Substitutions in a nanobody against a FlgD/Vpr Ig-like domain

The target is a bacterial FlgD/Vpr Ig-like domain-containing protein.

Target sequence: MSGGETYVYSLATASPTPFINNTNISYSIAKPGHVSLAIYDICGRLVRILVEEKKDAGFYRVSWGGNDNNNRKVANGVYFIKLTSGNFVSVKKVTLVR

Starting binder, a nanobody numbered sequentially along its chain: QVQLAESGGGLVQPGGSLRLSCSASGGISGFFNVGWYRQAPGKQRELVASIFLIGEDITNYADSVKGRFTISRDNVEKRVYLEMNNLKPEDTAVYYCNAKDDYGDYWGQGTQVTVSS

Folding the sequences together gives this model.
Amino acid sequence: MSGGETYVYSLATASPTPFINNTNISYSIAKPGHVSLAIYDICGRLVRILVEEKKDAGFYRVSWGGNDNNNRKVANGVYFIKLTSGNFVSVKKVTLVR
Amino acid sequence: QVQLAESGGGLVQPGGSLRLSCSASGGISGFFNVGWYRQAPGKQRELVASIFLIGEDITNYADSVKGRFTISRDNVEKRVYLEMNNLKPEDTAVYYCNAKDDYGDYWGQGTQVTVSS
């Protein structure tokens, strides 16, 4: 039915930012492949893995609630969302204000 | 195995300048984040500046050094620099380079910076 859609690699600015409870992270993948989407602090330390799996080309959305991989709340402040797939790498800043 | 080396430390008078350099045995292009940290006697190690190496670099600074220090990388991705201007006695510390890739978190041995008249 639907065919011929073309997707590009992209990472959108998280919305909302700053956020209190949750923020949404939209991204798109141009070609099937492994996708890594993760949150880092200003020191580059891993905070949360949101996506670590193979994805087809397409548009995707995932939520982050300001928690680490152990589901503990992290401190208010600036964090970085890093998307990697193939040769594409993109980082967006997001601010948590509880 | 990744080995980091710092250089450029030394003794300088207040108001002076120093440039620290951090190099890695395989170059820096494999890291997504490089940072400078410092530790003064009796204090915990603290972040001074960091850089996300993602094509268009994103830099971060501790409030105490904003406007005086600049983190950057060379155009062949062999080194990361910390340019330190208008140095103050409270900047006295051992400065460490830290780098992160998908496999690990790596530290240099440190270089002493002393700001004294």
């Amino acid at each position: 039915m639907s065919g011929g859609e073309t997707y590009v690699y992209s990472l959108a600015t998280a919305s909302p930012t700053p956020f209190i409870n949750n923020t949404n992270i939209s991204y798109s993948i141009a070609k099937p492949g492994h996708v890594s989407l993760a949150i880092y602090d200003i020191c580059g330390r891993l905070v949360r893995i949101l996506v670590e799996e193979k994805k087809d080309a397409g548009f995707y959305r995932v939520s982050w609630g300001g928690n680490d991989n152990n589901n503990r709340k992290v401190a208010n402040g600036v964090y970085f969302i890093k998307l990697t797939s193939g040769n594409f790498v993109s980082v967006k800043k997001v601010t948590l204000v509880r | 195995q990744v080995q980091l080396a710092e250089s450029g430390g030394g003794l300088v008078q207040p108001g002076g300048s120093l440039r620290l350099s951090c190099s890695a045995s395989g170059g820096i292009s494999g890291f997504f984040n490089v940072g400078w940290y410092r530790q003064a006697p009796g204090k915990q190690r603290e972040l001074v500046a960091s850089i996300f190496l993602i094509g268009e670099d994103i830099t971060n600074y501790a409030d105490s050094v904003k406007g005086r220090f600049t983190i950057s990388r060379d155009n062949v991705e062999k080194r990361v620099y910390l340019e330190m201007n208008n140095l103050k006695p409270e900047d006295t510390a051992v400065y460490y380079c830290n780098a992160k890739d998908d496999y690990g978190d790596y530290w240099g041995q440190g270089t002493q910076v002393t700001v004294s008249s």

All structures and binding outcomes here are computed, and none has been measured in a lab.

What does F52→Y + I54→V do to binding?

Prediction: It strengthens binding over the starting design. Both substitutions are in the binder's CDR2 loop. Y52 keeps phenylalanine's contact with target F80 and adds hydrogen bonds to the backbone of target D41 and G44, as its new hydroxyl allows. The smaller V54 still meets target V91 and now also touches V89, a nonpolar match on the target's strands. Either change could explain the gain. This mutant becomes the template, the best design so far, on which the next mutant is built and against which it is judged.

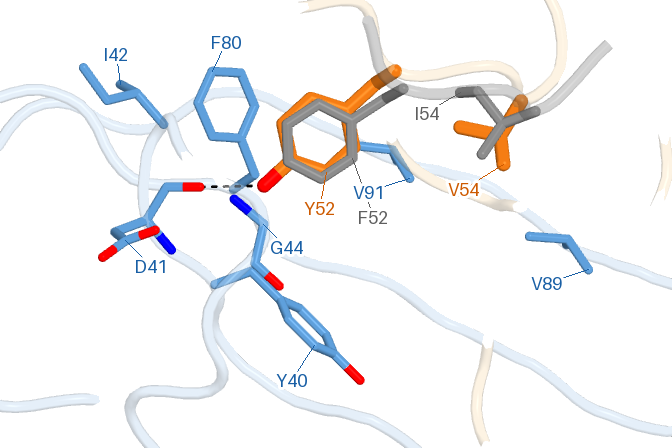
F52→Y + I54→V near target D41, G44, F80, V89 and V91, with old side chains gray, new ones orange and target residues blue. In every panel, a dashed line is a polar contact in that particular model; the discussion ignores those that don't recur across predictions.

Should we expect F31→I to boost binding?

Prediction: No, expect a steep decline, with no reliable docked structure. The binder's F31, in CDR1, has no consistent contact with the target, so the contacts do not explain this. Its ring may help shape the loop that carries neighboring F32. The template keeps F31.

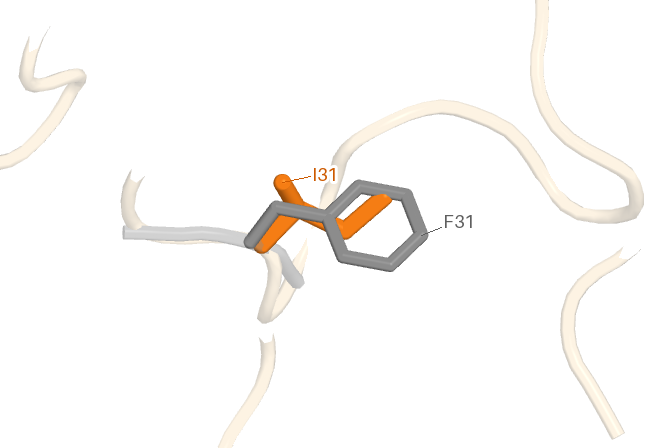
F31→I overlaid on the template's pose, with no target residue near enough to draw.

Is binding better after F32→L + Y52→R, or not?

Prediction: It is much worse, and the binder's position becomes uncertain. In the template, F32 of CDR1 rests against target Y40 and K82, while Y52 lies on target F80 and bonds to the target's backbone. Leucine lacks a flat face, and arginine brings a charge to a largely nonpolar spot. Either could be responsible, and neither is kept.

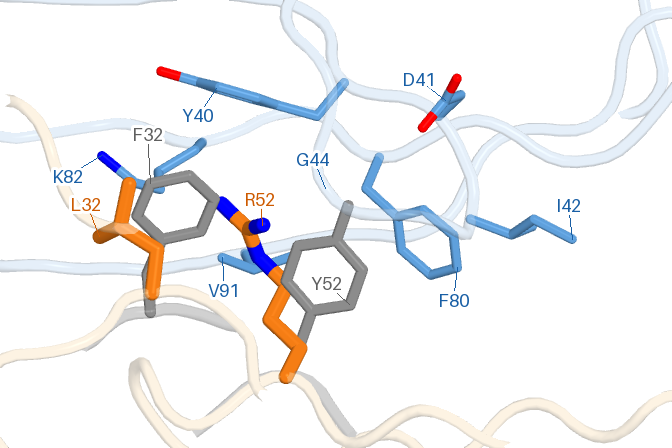
F32→L + Y52→R overlaid on the template's pose, near target Y40, D41, F80 and K82.

Does N33→S + I58→L cost us anything in binding to the target?

Prediction: Yes, a great deal, and no dependable complex emerges. The template's N33, in CDR1, touches target G44, and its I58, in CDR2, sits on target F80 and V91. Serine has a shorter reach, while leucine stays hydrophobic but branches at a different carbon. Their effects cannot be separated, and the template stands.

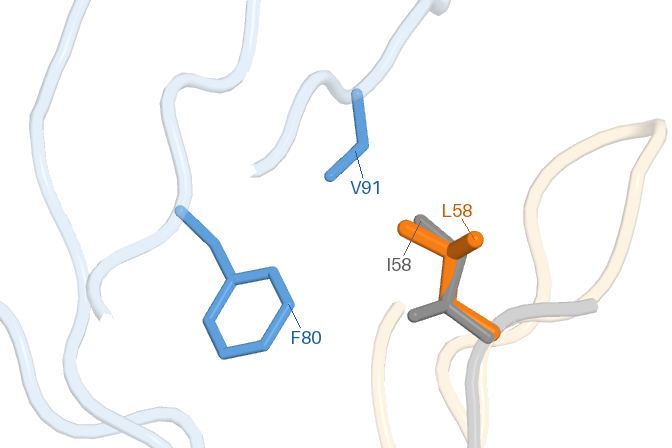
I58→L overlaid on the template's pose, beside target F80 and V91.

How would binding to the target shift if the binder took on I58→M?

Prediction: It would probably strengthen greatly. M58 meets the same target residues as isoleucine, F80 and V91, but its longer, unbranched chain may mold to them better. Elsewhere, binder Y52 gains contact with target I42 and binder V54 with target S90, while binder K100 leaves target R45, suggesting a small resettling of the interface. This mutant is the new template.

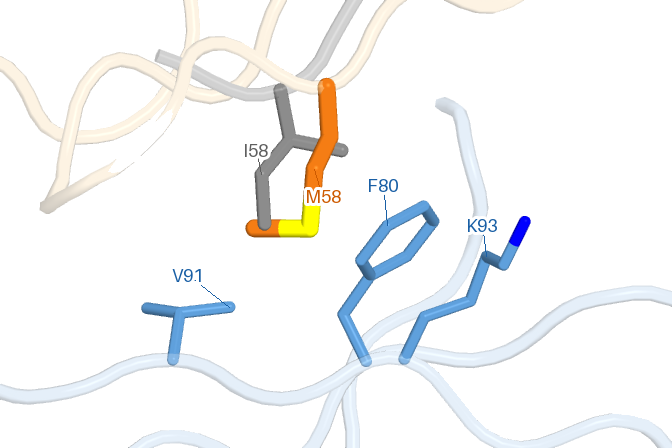
I58→M beside target F80, V91 and K93.

Does F32→I weaken or strengthen the binder's grip on the target?

Prediction: It weakens it severely, leaving no trustworthy pose. The template's F32 touches target Y40, G44 and K82. Isoleucine is also hydrophobic, so greasiness alone seems insufficient: a flat ring probably suits the tyrosine and the lysine's long side chain better. F32 stays.

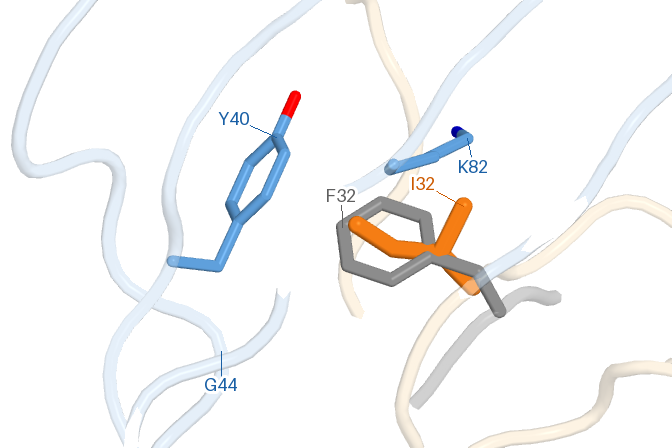
F32→I with target Y40, G44 and K82.

What does Y52→P do to binding?

Prediction: It weakens binding sharply, and the docking becomes unreliable. Binder Y52 contacts target I42 and F80 and hydrogen-bonds to the backbone of D41 and G44. Proline has neither the reach nor the hydroxyl for this, and may also distort CDR2. The template is unchanged.

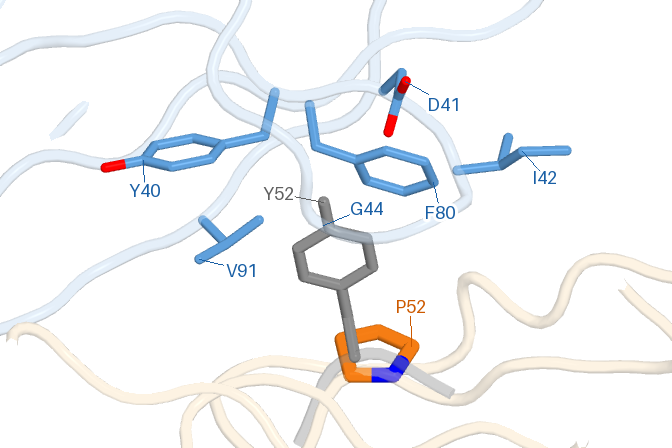
Y52→P overlaid on the template's pose, near target D41, I42, G44 and F80.

Should we expect S50→I to boost binding?

Prediction: No, expect a large drop, without a credible bound arrangement. The binder's S50, at the start of CDR2, hydrogen-bonds to the backbone of target I42. Isoleucine cannot form that side-chain bond, and its bulk probably crowds the target's loop. Serine is retained.

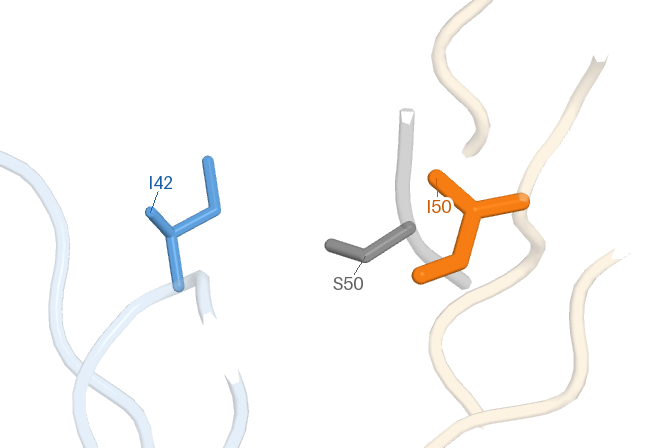
S50→I next to target I42.

Is binding better after F32→M + D102→R, or not?

Prediction: It is far worse, with no settled pose. Both template residues engage target K82: F32 leans on it, and D102 in CDR3 forms a salt bridge with it. Methionine removes the ring, and arginine would put a positive charge opposite the lysine. Each is a plausible cause, and both are dropped.

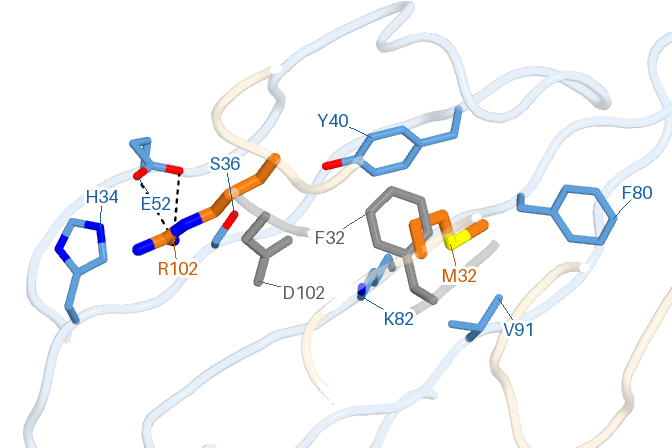
F32→M + D102→R with target residues including Y40, E52, F80 and K82.

Does Y52→S cost us anything in binding to the target?

Prediction: Yes, the loss is heavy, and the binder cannot be placed with confidence. Serine keeps a hydroxyl but is probably too short to reach the backbone of target D41 and G44, and it offers little to cover target I42 and F80. Tyrosine's ring seems to serve as both a contact surface and a spacer. Y52 stays.

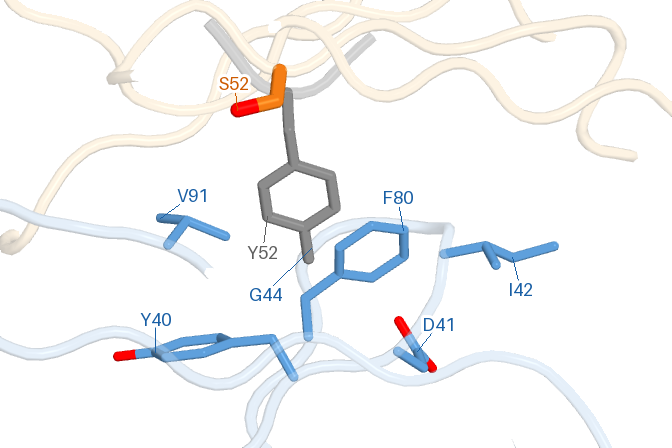
Y52→S overlaid on the template's pose, near target D41, I42, G44 and F80.

How would binding to the target shift if the binder took on F32→W?

Prediction: It would likely weaken. W32 preserves the contacts with target Y40, G44 and K82, but binder N33 loses target G44 and binder Y52 loses target I42. The larger ring may nudge its neighbors away from the target's loop. The loss is milder than with isoleucine, consistent with a site that prefers an aromatic of phenylalanine's size. The template keeps F32.

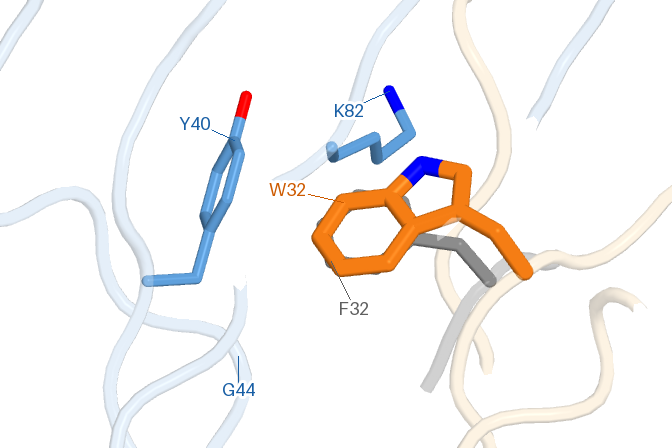
F32→W against target Y40, G44 and K82.

Does F32→V + Y52→L weaken or strengthen the binder's grip on the target?

Prediction: It weakens it drastically, and no convincing complex forms. Smaller aliphatic groups replace the binder's rings against target Y40 and F80, and leucine cannot make tyrosine's hydrogen bonds to the target's backbone. This fits the earlier losses at both positions, though the blame cannot be divided. Neither is carried forward.

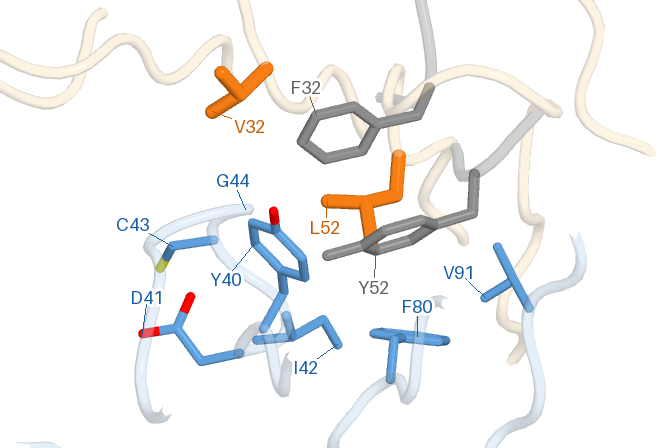
F32→V + Y52→L with target Y40, D41, I42, G44 and F80.

What does N33→I do to binding?

Prediction: It strengthens binding. Where asparagine touched only target G44, I33 also meets target C43, and a nonpolar side chain plausibly suits that cysteine and glycine better than an amide. The gain comes even though binder Y52 loses its contact with target I42 and its hydrogen bond to G44, and binder K100 loses its bond to the backbone of target C43. Better packing can apparently outweigh hydrogen bonds here. This mutant becomes the template.

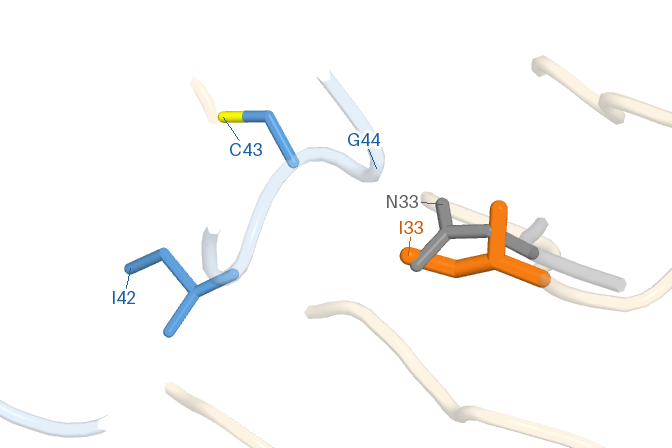
N33→I beside target I42, C43 and G44.

Should we expect F32→K + Y52→R to boost binding?

Prediction: No, expect a major decline, with the pose left undetermined. In this template, F32 lies against target Y40 and K82, and Y52 covers target F80 and V91 while bonding to the D41 backbone. Both rings give way to flexible, positive side chains near target K82, so poorer packing and repulsion may each contribute. The template stands.

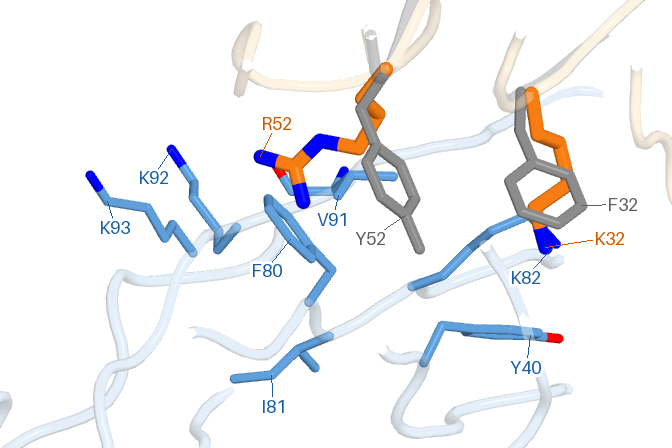
F32→K + Y52→R overlaid on the template's pose, near target Y40, F80, K82, V91 and K93.

Is binding better after K100→S + D102→N, or not?

Prediction: It is much worse, and no reliable binding mode is found. In the template's CDR3, K100 touches target G44 and D102 pairs with target K82. Serine lacks lysine's reach, and asparagine keeps roughly aspartate's shape without the charge a salt bridge needs. That bridge may matter, but this pair does not isolate it. Both original residues stay.

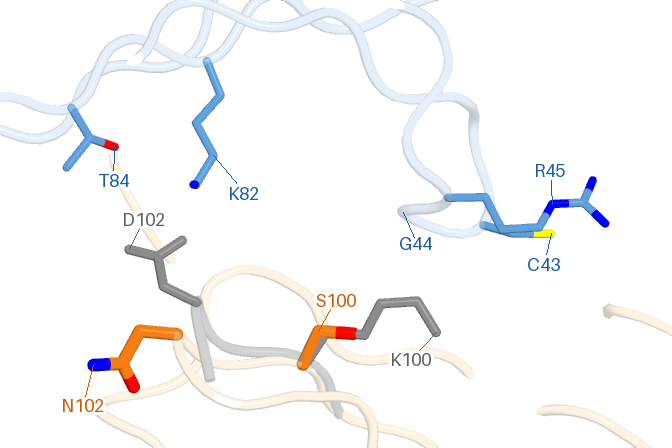
K100→S + D102→N overlaid on the template's pose, near target C43, G44, R45 and K82.

Does F32→I + Y52→W cost us anything in binding to the target?

Prediction: Yes, a lot, and the binder's placement is doubtful. Isoleucine removes the ring facing target Y40 and K82, while tryptophan puts a larger ring without a hydroxyl by target F80 and D41. F32→I alone caused a large predicted loss on an earlier template, so this mutant says little about W52 itself. Neither substitution is kept.

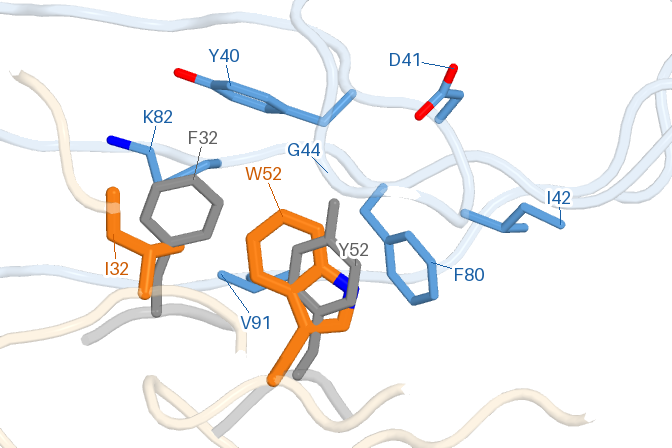
F32→I + Y52→W overlaid on the template's pose, near target Y40, D41, F80 and K82.

How would binding to the target shift if the binder took on M58→E?

Prediction: It would likely weaken greatly. E58 still touches target F80 and gains a salt bridge with target K93, but it gives up target V91, and the binder's framework Y37 loses target C43. The new charge pair apparently cannot make up for the lost hydrophobic packing. M58 stays.

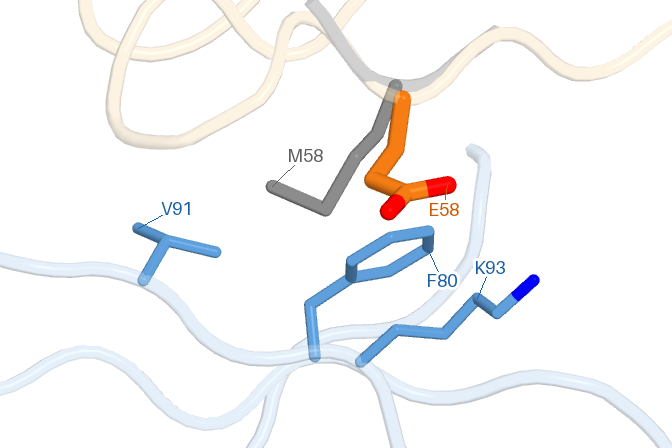
M58→E with target F80, V91 and K93.

The best design overall carries N33→I + F52→Y + I54→V + I58→M. It has a confidently modelled interface and is predicted to bind far better than the starting binder.

Final sequence: QVQLAESGGGLVQPGGSLRLSCSASGGISGFFIVGWYRQAPGKQRELVASIYLVGEDMTNYADSVKGRFTISRDNVEKRVYLEMNNLKPEDTAVYYCNAKDDYGDYWGQGTQVTVSS

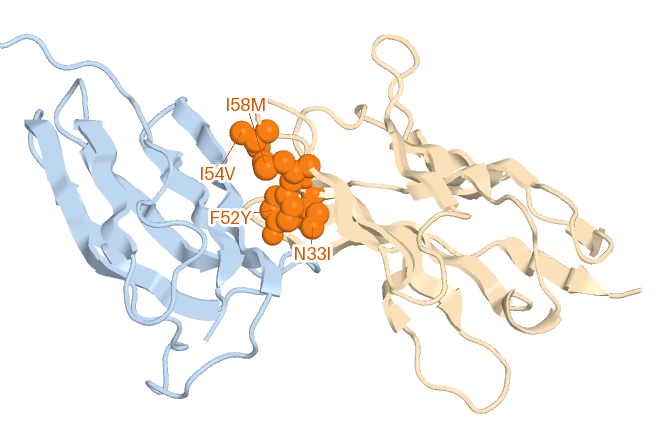
The final complex, with the target pale blue, the binder pale orange and the side chains that differ from the start as orange spheres.

The predictions favor a binder that covers the target's F80 and V91 strand surface with hydrophobic side chains and fits closely around its D41 to G44 loop. On the strands, they favor flexible methionine at binder position 58 and tyrosine at 52, whose ring meets F80 while it hydrogen-bonds to the D41 backbone. Valine at 54 covers target V89 to V91, though it and Y52 were only introduced together.

At the loop, they favor nonpolar isoleucine at 33 against target C43 and G44, and small, hydrogen-bonding serine at 50 for the I42 backbone. Binder K100 also touches the loop, as do the framework residues Y37, L47 and N60, which were never varied. Target Y40 and K82 are best met by phenylalanine at 32, with D102 supplying a negative partner for K82, although D102 and K100 were never changed alone.

The predictions argue against a nonaromatic or larger residue at 32, a short side chain at 52, bulk at 50, a negative charge at 58 and, less certainly, positive charges near target K82. They also favor keeping binder F31, even though it makes no lasting contact with the target.